# Recognizing a helix and its neighboring strands on a Rotaria protein

An exposed nonpolar patch poses a problem of fit: a binder must displace water from it while accommodating the charged groups nearby. Here a methionine-rich helix lies beside loops and strands, with an arginine and a lysine close at hand. The target is a lipocalin/cytosolic fatty-acid binding domain-containing protein from Rotaria.

Target sequence: MASSNTIESLIGTWDHVRSENLDDFLKEVGVPMLIRMMATRSNPRVVISEKDGVWTIRTETALKTQTSTFTPGVEFTDTTPGGQQVQTLIVFENGTWIQKITDTKVKETVVKRFVNDEGLQQVEMTCGPAKACRWFKRAN

Starting minibinder, 66 residues: DEADSLVEQIRGLMKPLFGGVDPTDAQLVPVTRAFIRNELSKGDFDERFLSLLKNALAELKRRAGQ

A model of the two together, with the target as the first chain:
């Protein structure tokens, strides 16, 4: 369902609230068991910023920080949670961040990110039959 | 073998923090201990996750002669 909020509403700092089915999604992607357990036990902070059409998303956990920088509509090399480098495309449509792994050597993965009607950042992740969701609240 | 796999998962995760060079078993001991302490500090710590980390720690210590 398309978001009623603009894409710019994603800009800011967000703290993890909860996740559903994250392990099933990570398993389908091929993430090793211990790393899946670390992910499901973490409460990351997500920081999204934009300058001159270039977007940055930073995911902060107690153990590491991962940063991706991109221009919407321009393919780039990103790094998966398991450390694999993959070609990725992110486009914005109707207030929704739509992220696809475009690398033909990996299973197709789609991530949708938007601010929902409750003001939470909602992240919907799909890989094959696995569907997961994560919610983040704006940090004060 | 399960412990071996867990150790190698930790090694791979930590490799970027060691400049892209595989950390030694001895270097992974304090790292793995820190993972355990971090989980134990949570009000809702997960016993299975702790068990996996403890198995990896025991294997690392055995390999490193500690």
């Amino acid at each position: 369902m398309a978001s009623s909020n603009t894409i710019e509403s994603l800009i800011g700092t967000w703290d993890h609230v909860r996740s559903e089915n994250l392990d099933d999604f990570l398993k389908e992607v091929g993430v090793p068991m211990l790393i899946r357990m670390m992910a499901t036990r973490s409460n990351p902070r997500v920081v999204i910023s934009e300058k001159d059409g270039v977007w940055t998303i930073r995911t902060e956990t107690a153990l590491k920080t991962q940063t991706s920088t991109f221009t919407p509509g321009v393919e780039f090399t990103d790094t998966t949670p398991g450390g694999q480098q993959v070609q990725t495309l992110i486009v914005f449509e109707n207030g929704t961040w739509i992220q696809k792994i475009t690398d033909t050597k990996v299973k197709e993965t789609v991530v949708k990110r938007f601010v929902n009607d409750e003001g939470l950042q909602q992240v919907e992740m799909t890989c094959g039959p696995a569907k997961a969701c994560r919610w983040f609240k704006r940090a004060n | 073998d399960e412990a071996d796999s867990l150790v190698e998962q930790i090694r791979g995760l930590m490799k970027p923090l060691f400049g892209g060079v595989d950390p030694t078993d001895a270097q992974l001991v304090p790292v793995t201990r820190a993972f355990i302490r971090n989980e134990l500090s949570k009000g809702d710590f997960d016993e299975r996750f702790l068990s996996l980390l403890k198995n990896a720690l025991a294997e690392l210590k055995r390999r490193a002669g500690q």

All structures and binding outcomes here are computed predictions, not laboratory measurements. Each design changes the parent sequence, meaning the best binder so far. The starting binder has no reliably predicted position on the target, so its contacts cannot be assigned.

## The binder's second and third helices and their connecting loop

K42D reverses a charge in the binder's loop. The change seems to hurt predicted binding and is dropped. The variant also lacks a reliable placement, so no contact explains the result.

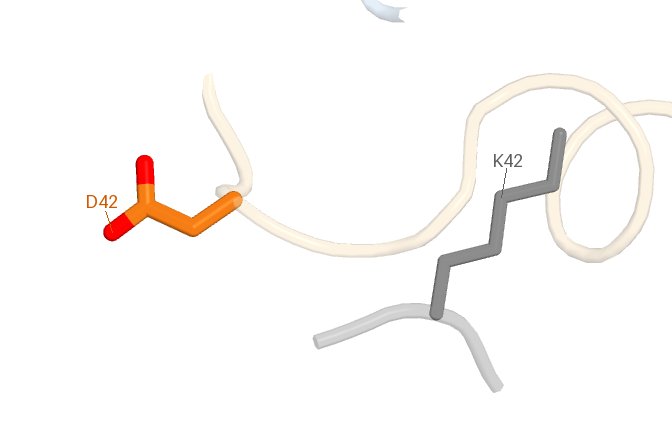
K42D, with the old side chain gray and the new one orange; target residues, blue in close-ups, are too distant to appear here. Here and below, any dashes link polar atoms that lie close in one sampled model; the discussion ignores those that don't recur across predictions.

E39Y replaces an acid in the second helix with an aromatic ring. Predicted binding goes down, and the parent sequence stays. The complex remains too uncertain to suggest why.

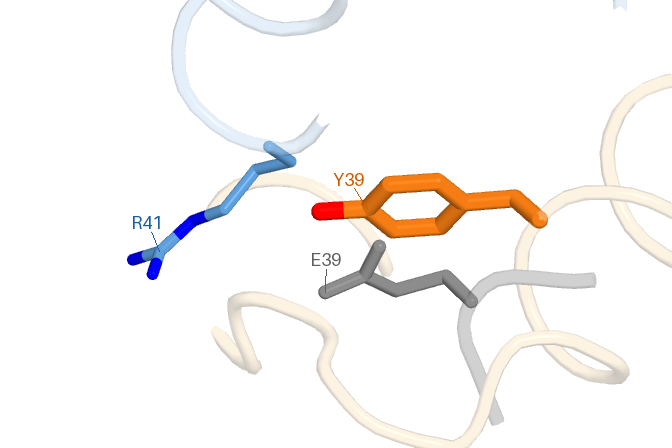
E39Y beside target Arg41.

N38S/F49H shortens a polar residue in the second helix and puts a more polar ring in the third. All told, this variant is expected to bind more weakly and is set aside. Without a dependable structure, neither change can be blamed.

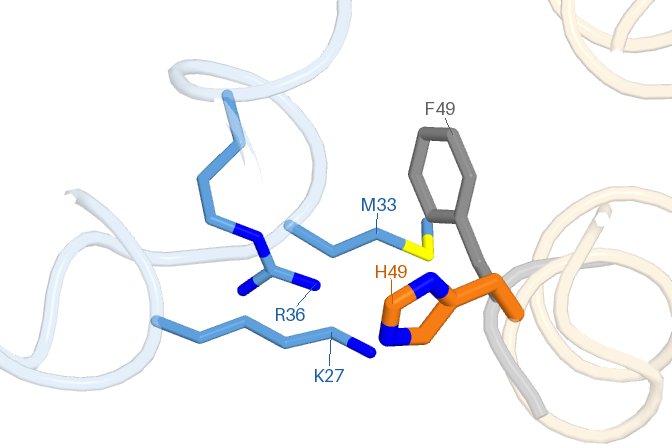
F49H with target Lys27, Met33 and Arg36.

L53E puts a carboxylate in place of a third-helix leucine. This form performs worse than the parent sequence in the prediction, so Leu53 stays. Lost nonpolar surface may matter, but there are no trustworthy contacts to check.

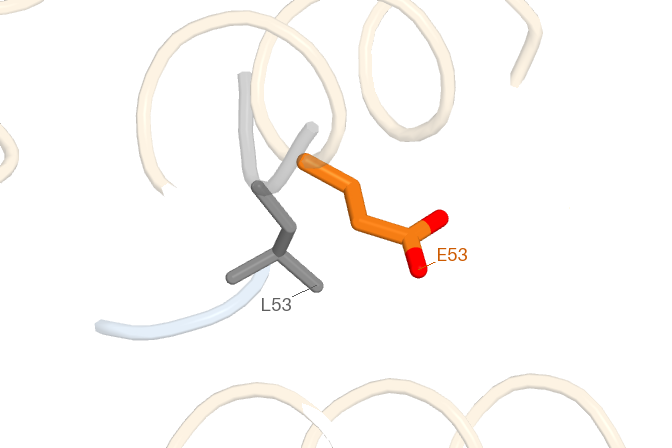
L53E, with no target residue near enough to draw.

## Between the target's helix and strands

L13F exchanges a first-helix leucine, whose contacts are undefined, for phenylalanine. Relative to the parent sequence, it is predicted to bind far better, and it becomes the new parent. The complex is now well defined: binder Phe13 lies against target Ile35, Met38, Leu63 and Lys64, and its backbone hydrogen-bonds to Lys64. The broad ring probably fixes the binder's position by bridging the target's helix and the neighboring loop and strand.

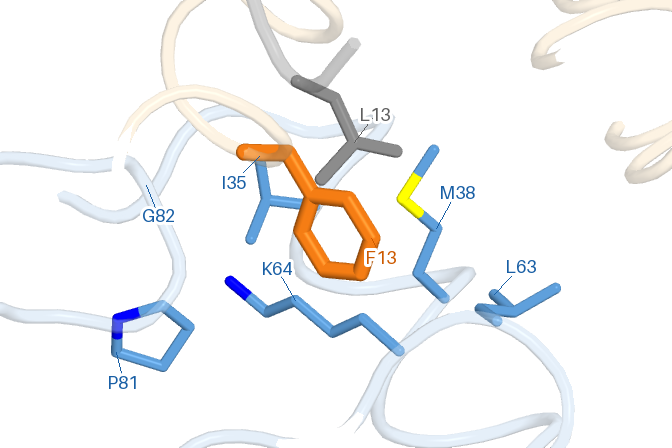
L13F among target Ile35, Met38, Leu63 and Lys64.

F13V/E39Q removes that bridging ring and neutralizes binder Glu39, which forms a salt bridge with target Arg41. The binder is now expected to engage the target far less readily, and both changes are discarded. No reliable placement survives. Valine may be too short to span the gap, though the lost charge could also contribute.

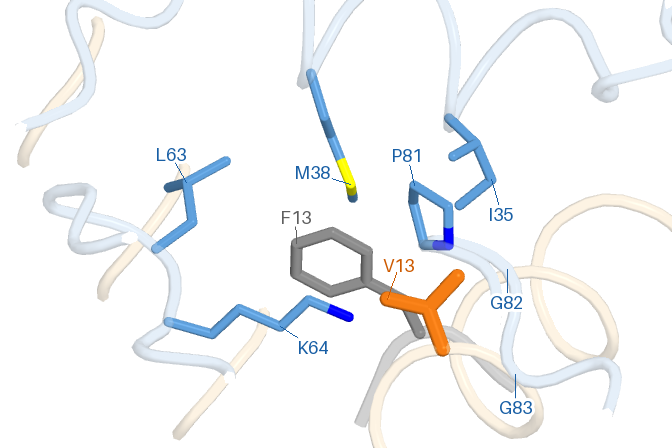
F13V overlaid on the parent complex, near target Ile35, Met38, Leu63 and Lys64.

## Along the target's helix

I10Y enlarges a first-helix residue that rests on target Leu34. It appears to hurt predicted binding badly, so Ile10 stays. The tyrosine touches target Leu34 and Met38, and binder Met14 and Leu17 reach target Leu63. However, binder Gln9 loses its hydrogen bond to the target's Leu34 backbone and its packing against Leu34 and Ile35. The bulky ring probably shifts the first helix, at a cost the new contacts do not repay.

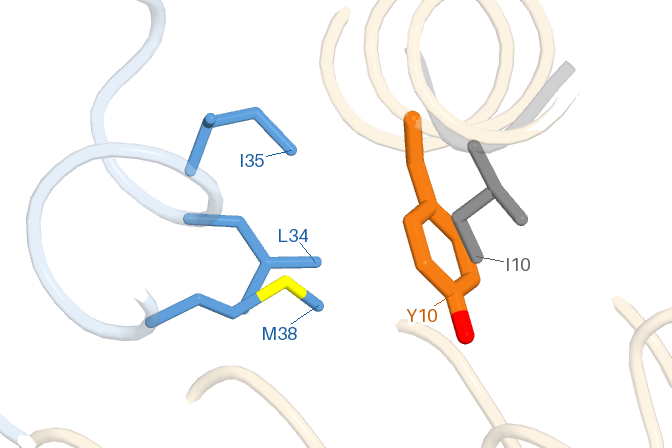
I10Y with target Leu34, Ile35 and Met38.

D1S/F49L alters the binder's first residue, which has no steady target contact, and Phe49, which touches target Leu34, Met37, Met38 and Arg41. Predicted binding goes up, and both changes join L13F in the parent sequence. Leu49 touches only target Met37 and Met38, while binder Asn38, Glu39 and Leu52 gain packing against target Ala62, Arg41 and Met37, respectively. Binder Gln9 and Phe13 give up some packing on the target's helix. The smaller leucine may let its neighbors settle closer, although its effect cannot be separated from that of D1S.

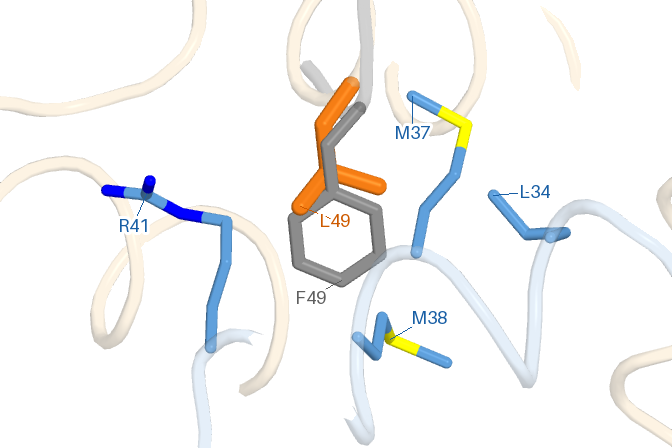
F49L with target Leu34, Met37, Met38 and Arg41.

D46I/L53V replaces a loop aspartate lying against target Arg41 and shortens a leucine that meets target Leu34. Overall, the variant is predicted to bind much more weakly and is not kept. Its placement becomes uncertain. Either removing an acid near the arginine or uncovering the target's leucine could be responsible.

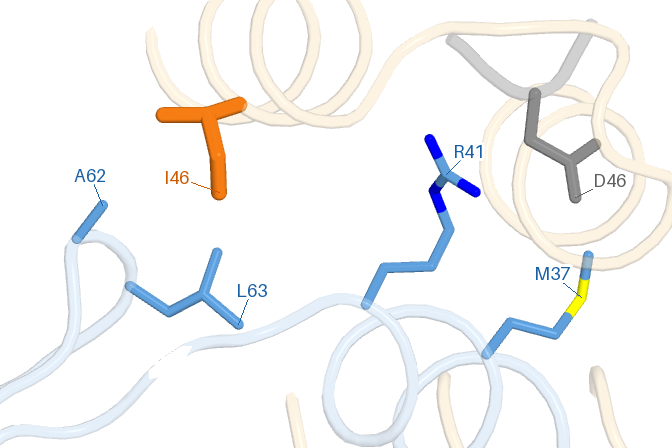
D46I overlaid on the parent complex, near target Met37, Arg41, Ala62 and Leu63.

## The nonpolar patch and its charged borders

L17E/F35I changes binder Leu17, which leans on target Lys64, and binder Phe35, which covers target Met38 and Leu63. In the prediction this form performs about on a par with the parent sequence, which is retained. Both new residues keep those partners, and Glu17 adds a hydrogen bond to the backbone of target Thr65. Packing elsewhere is both gained and lost. Position 35 apparently does not require an aromatic ring.

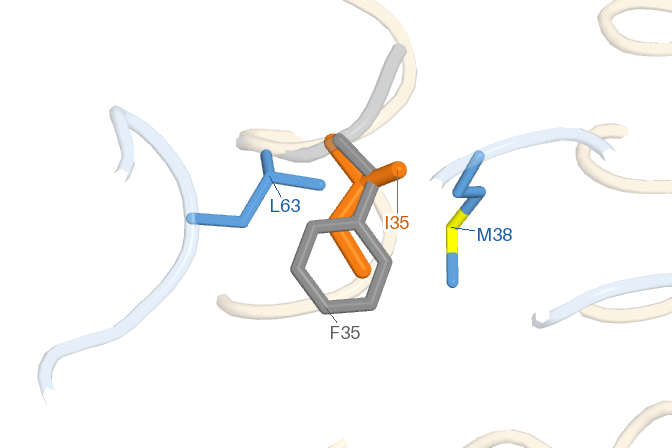
F35I against target Met38 and Leu63.

D44A/L53K replaces binder Asp44, which holds target Arg41 through a salt bridge and a backbone hydrogen bond, and binder Leu53, which contacts target Leu34. Compared with the parent sequence, it is modelled as binding far worse and is dropped. No dependable complex emerges. Alanine cannot pair with arginine, and lysine brings charge to a nonpolar contact, so either change could explain the loss.

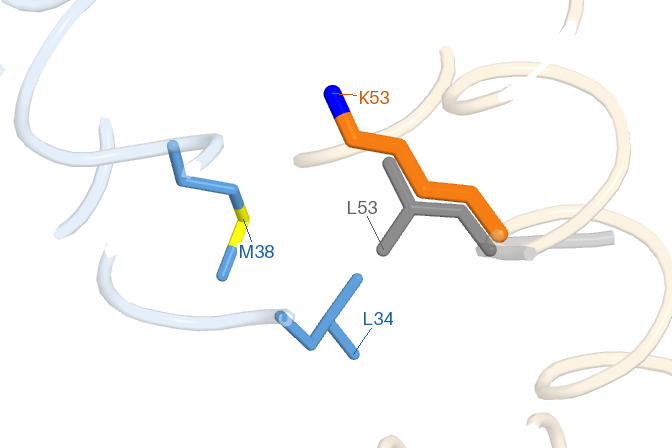
L53K overlaid on the parent complex, near target Leu34 and Met38.

Q9K/F13W changes binder Gln9, which touches target Pro32 and hydrogen-bonds to the Leu34 backbone, and binder Phe13, now seated against target Ile35, Leu63 and Lys64. The resulting binder is expected to bind far less readily, and the parent stands. Its position is unresolved. Tryptophan may overfill the space, or lysine may poorly replace glutamine.

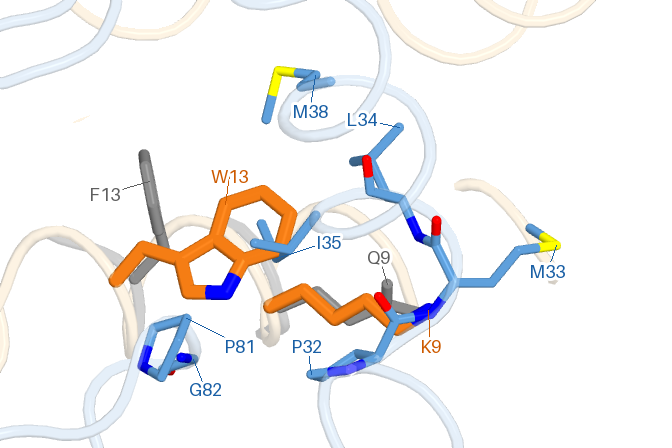
Q9K/F13W overlaid on the parent complex, near target Pro32, Leu34, Ile35 and Met38.

L17D/F35M again replaces the leucine beside target Lys64 and the ring over target Met38 and Leu63. The pair seems to matter little for predicted binding and is not adopted. Binder Asp17 forms a salt bridge with target Lys64, and binder Met35 keeps the ring's partners, while binder Phe13 loses contact with target Leu63. The new ion pair may gain little because water already solvates both charges well.

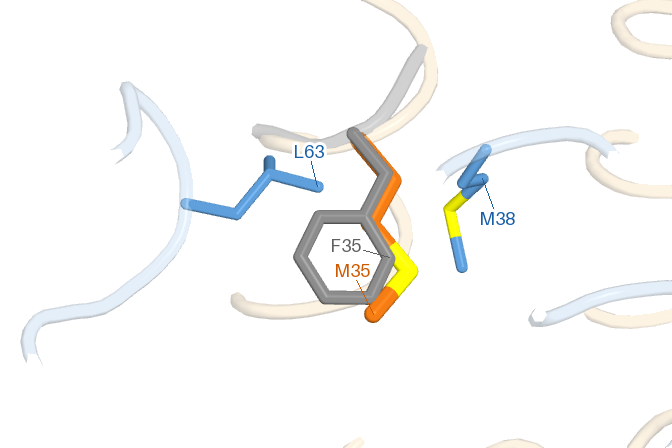
F35M against target Met38 and Leu63.

F13D/L49F puts an acid in place of the ring touching target Ile35, Leu63 and Lys64, and restores phenylalanine where leucine meets target Met37 and Met38. Predicted binding falls steeply, and the design is discarded. It has no settled placement. Because Phe49 is compatible with a well-defined complex in the L13F design, the likelier cause is the charge of Asp13 in nonpolar surroundings.

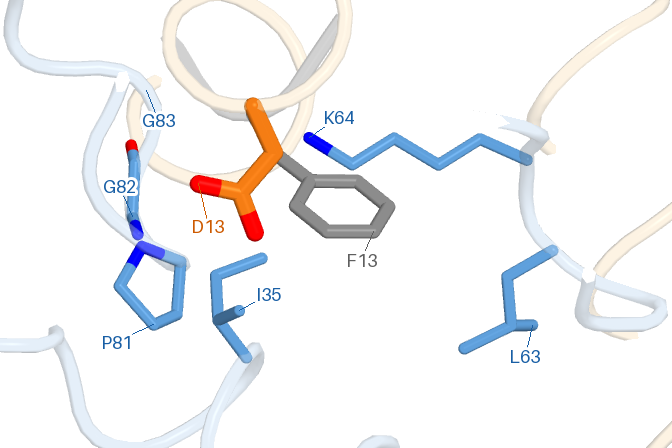
F13D overlaid on the parent complex, near target Ile35, Leu63 and Lys64.

## From one end of the target's helix to the other

Q9R/D46N replaces the glutamine at target Pro32 and Leu34 and neutralizes the aspartate beside target Arg41. Taken together, the changes give much weaker predicted binding, and neither is kept. The contacts can no longer be assigned. Both changes make the binder more positive, which may be unfavorable at a site bearing arginine and lysine.

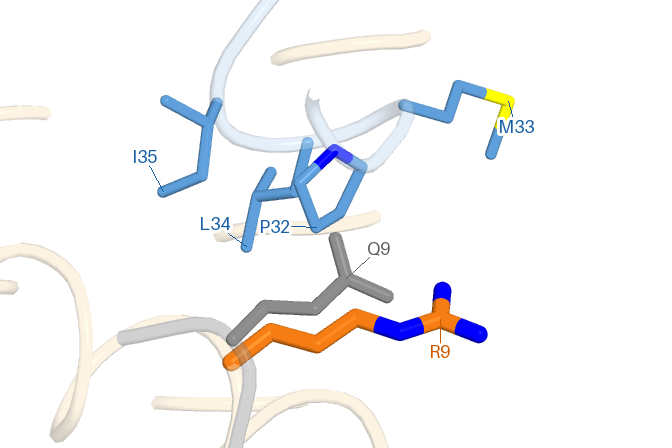
Q9R with target Pro32, Met33, Leu34 and Ile35.

L49N substitutes an amide for the leucine on target Met37 and Met38. This form is predicted to perform far worse than the parent sequence, so Leu49 remains. The binder loses its defined position. Asparagine is close to leucine in shape, which suggests that polarity is the problem against the methionines.

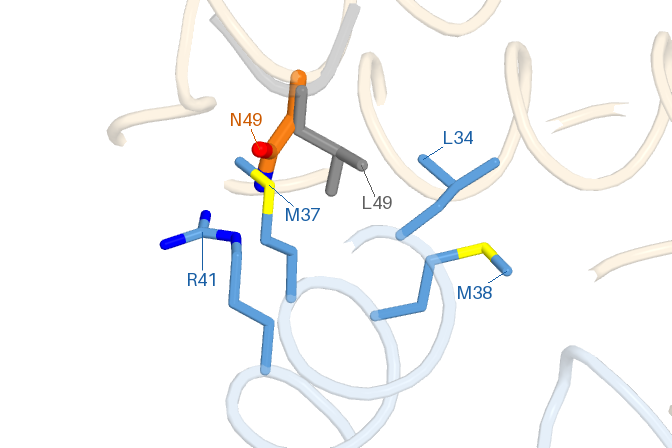
L49N overlaid on the parent complex, near target Leu34, Met37, Met38 and Arg41.

L6W/L17S enlarges a leucine touching target Leu34 and shrinks the one against target Lys64. It is predicted to bind about the same as the parent sequence, which stays. Binder Trp6 covers target Met33 as well as Leu34, whereas binder Ser17 only grazes target Lys64 and Thr65. Both positions look tolerant, although a gain at one could mask a loss at the other.

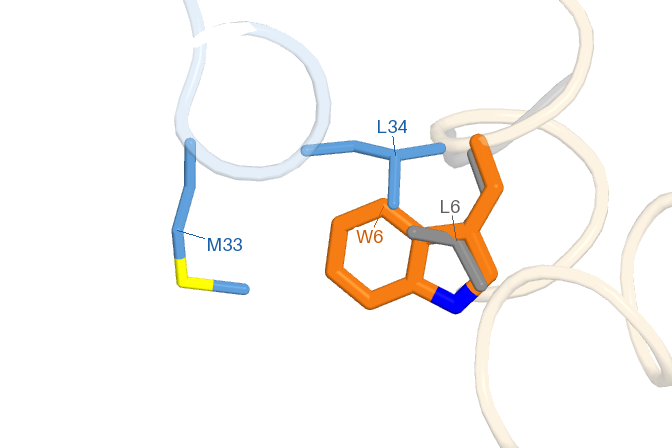
L6W beside target Met33 and Leu34.

Q9E/L17P makes the glutamine at target Pro32 and Leu34 acidic and puts proline in place of the leucine on target Lys64. The binder is expected to bind much as before, and the parent is retained. Binder Glu9 keeps the hydrogen bond to the target's Leu34 backbone and touches Pro32, Leu34 and Ile35. Binder Pro17 merely brushes target Thr79 and Gln85, and binder Pro16 leaves target Thr79 and Gly83. Glutamate probably preserves glutamine's reach and hydrogen-bond acceptor.

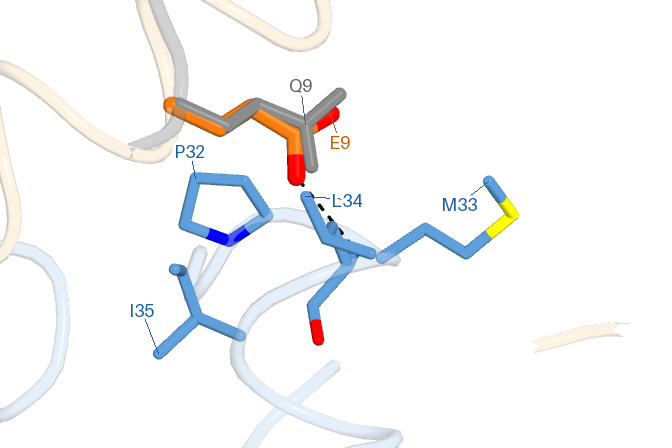
Q9E with target Pro32, Met33, Leu34 and Ile35.

## The interface as a whole

The best design carries D1S/L13F/F49L and is predicted to bind far better than the start, with a well-defined interface.

Final sequence: SEADSLVEQIRGFMKPLFGGVDPTDAQLVPVTRAFIRNELSKGDFDERLLSLLKNALAELKRRAGQ

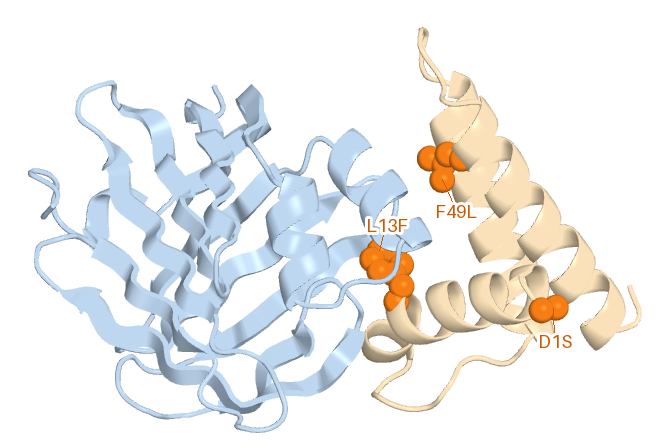
The final complex, with the target pale blue, the binder pale orange and the side chains that differ from the start as orange spheres.

The predictions favor a closely fitted nonpolar center. Phenylalanine at binder position 13 joins target Ile35 to Leu63 and Lys64, and leucine at binder position 49 suits target Met37 and Met38. Binder Ile10, Leu52 and Leu53 gather around target Leu34.

Around this center, they favor glutamine or glutamate at binder position 9 for the hydrogen bond to the target's backbone, and keeping binder Glu39, Asp44 and Asp46 around target Arg41, though this evidence comes mostly from paired changes. Binder position 35 accepts several nonpolar side chains, position 6 accommodates tryptophan, and position 17 varies widely.

The clearest things to avoid in the binder are a bulky ring at position 10 and a polar residue at 49. Replacing Phe13, shortening or charging Leu53, and placing a positive charge at position 9 also accompany weaker predicted binding.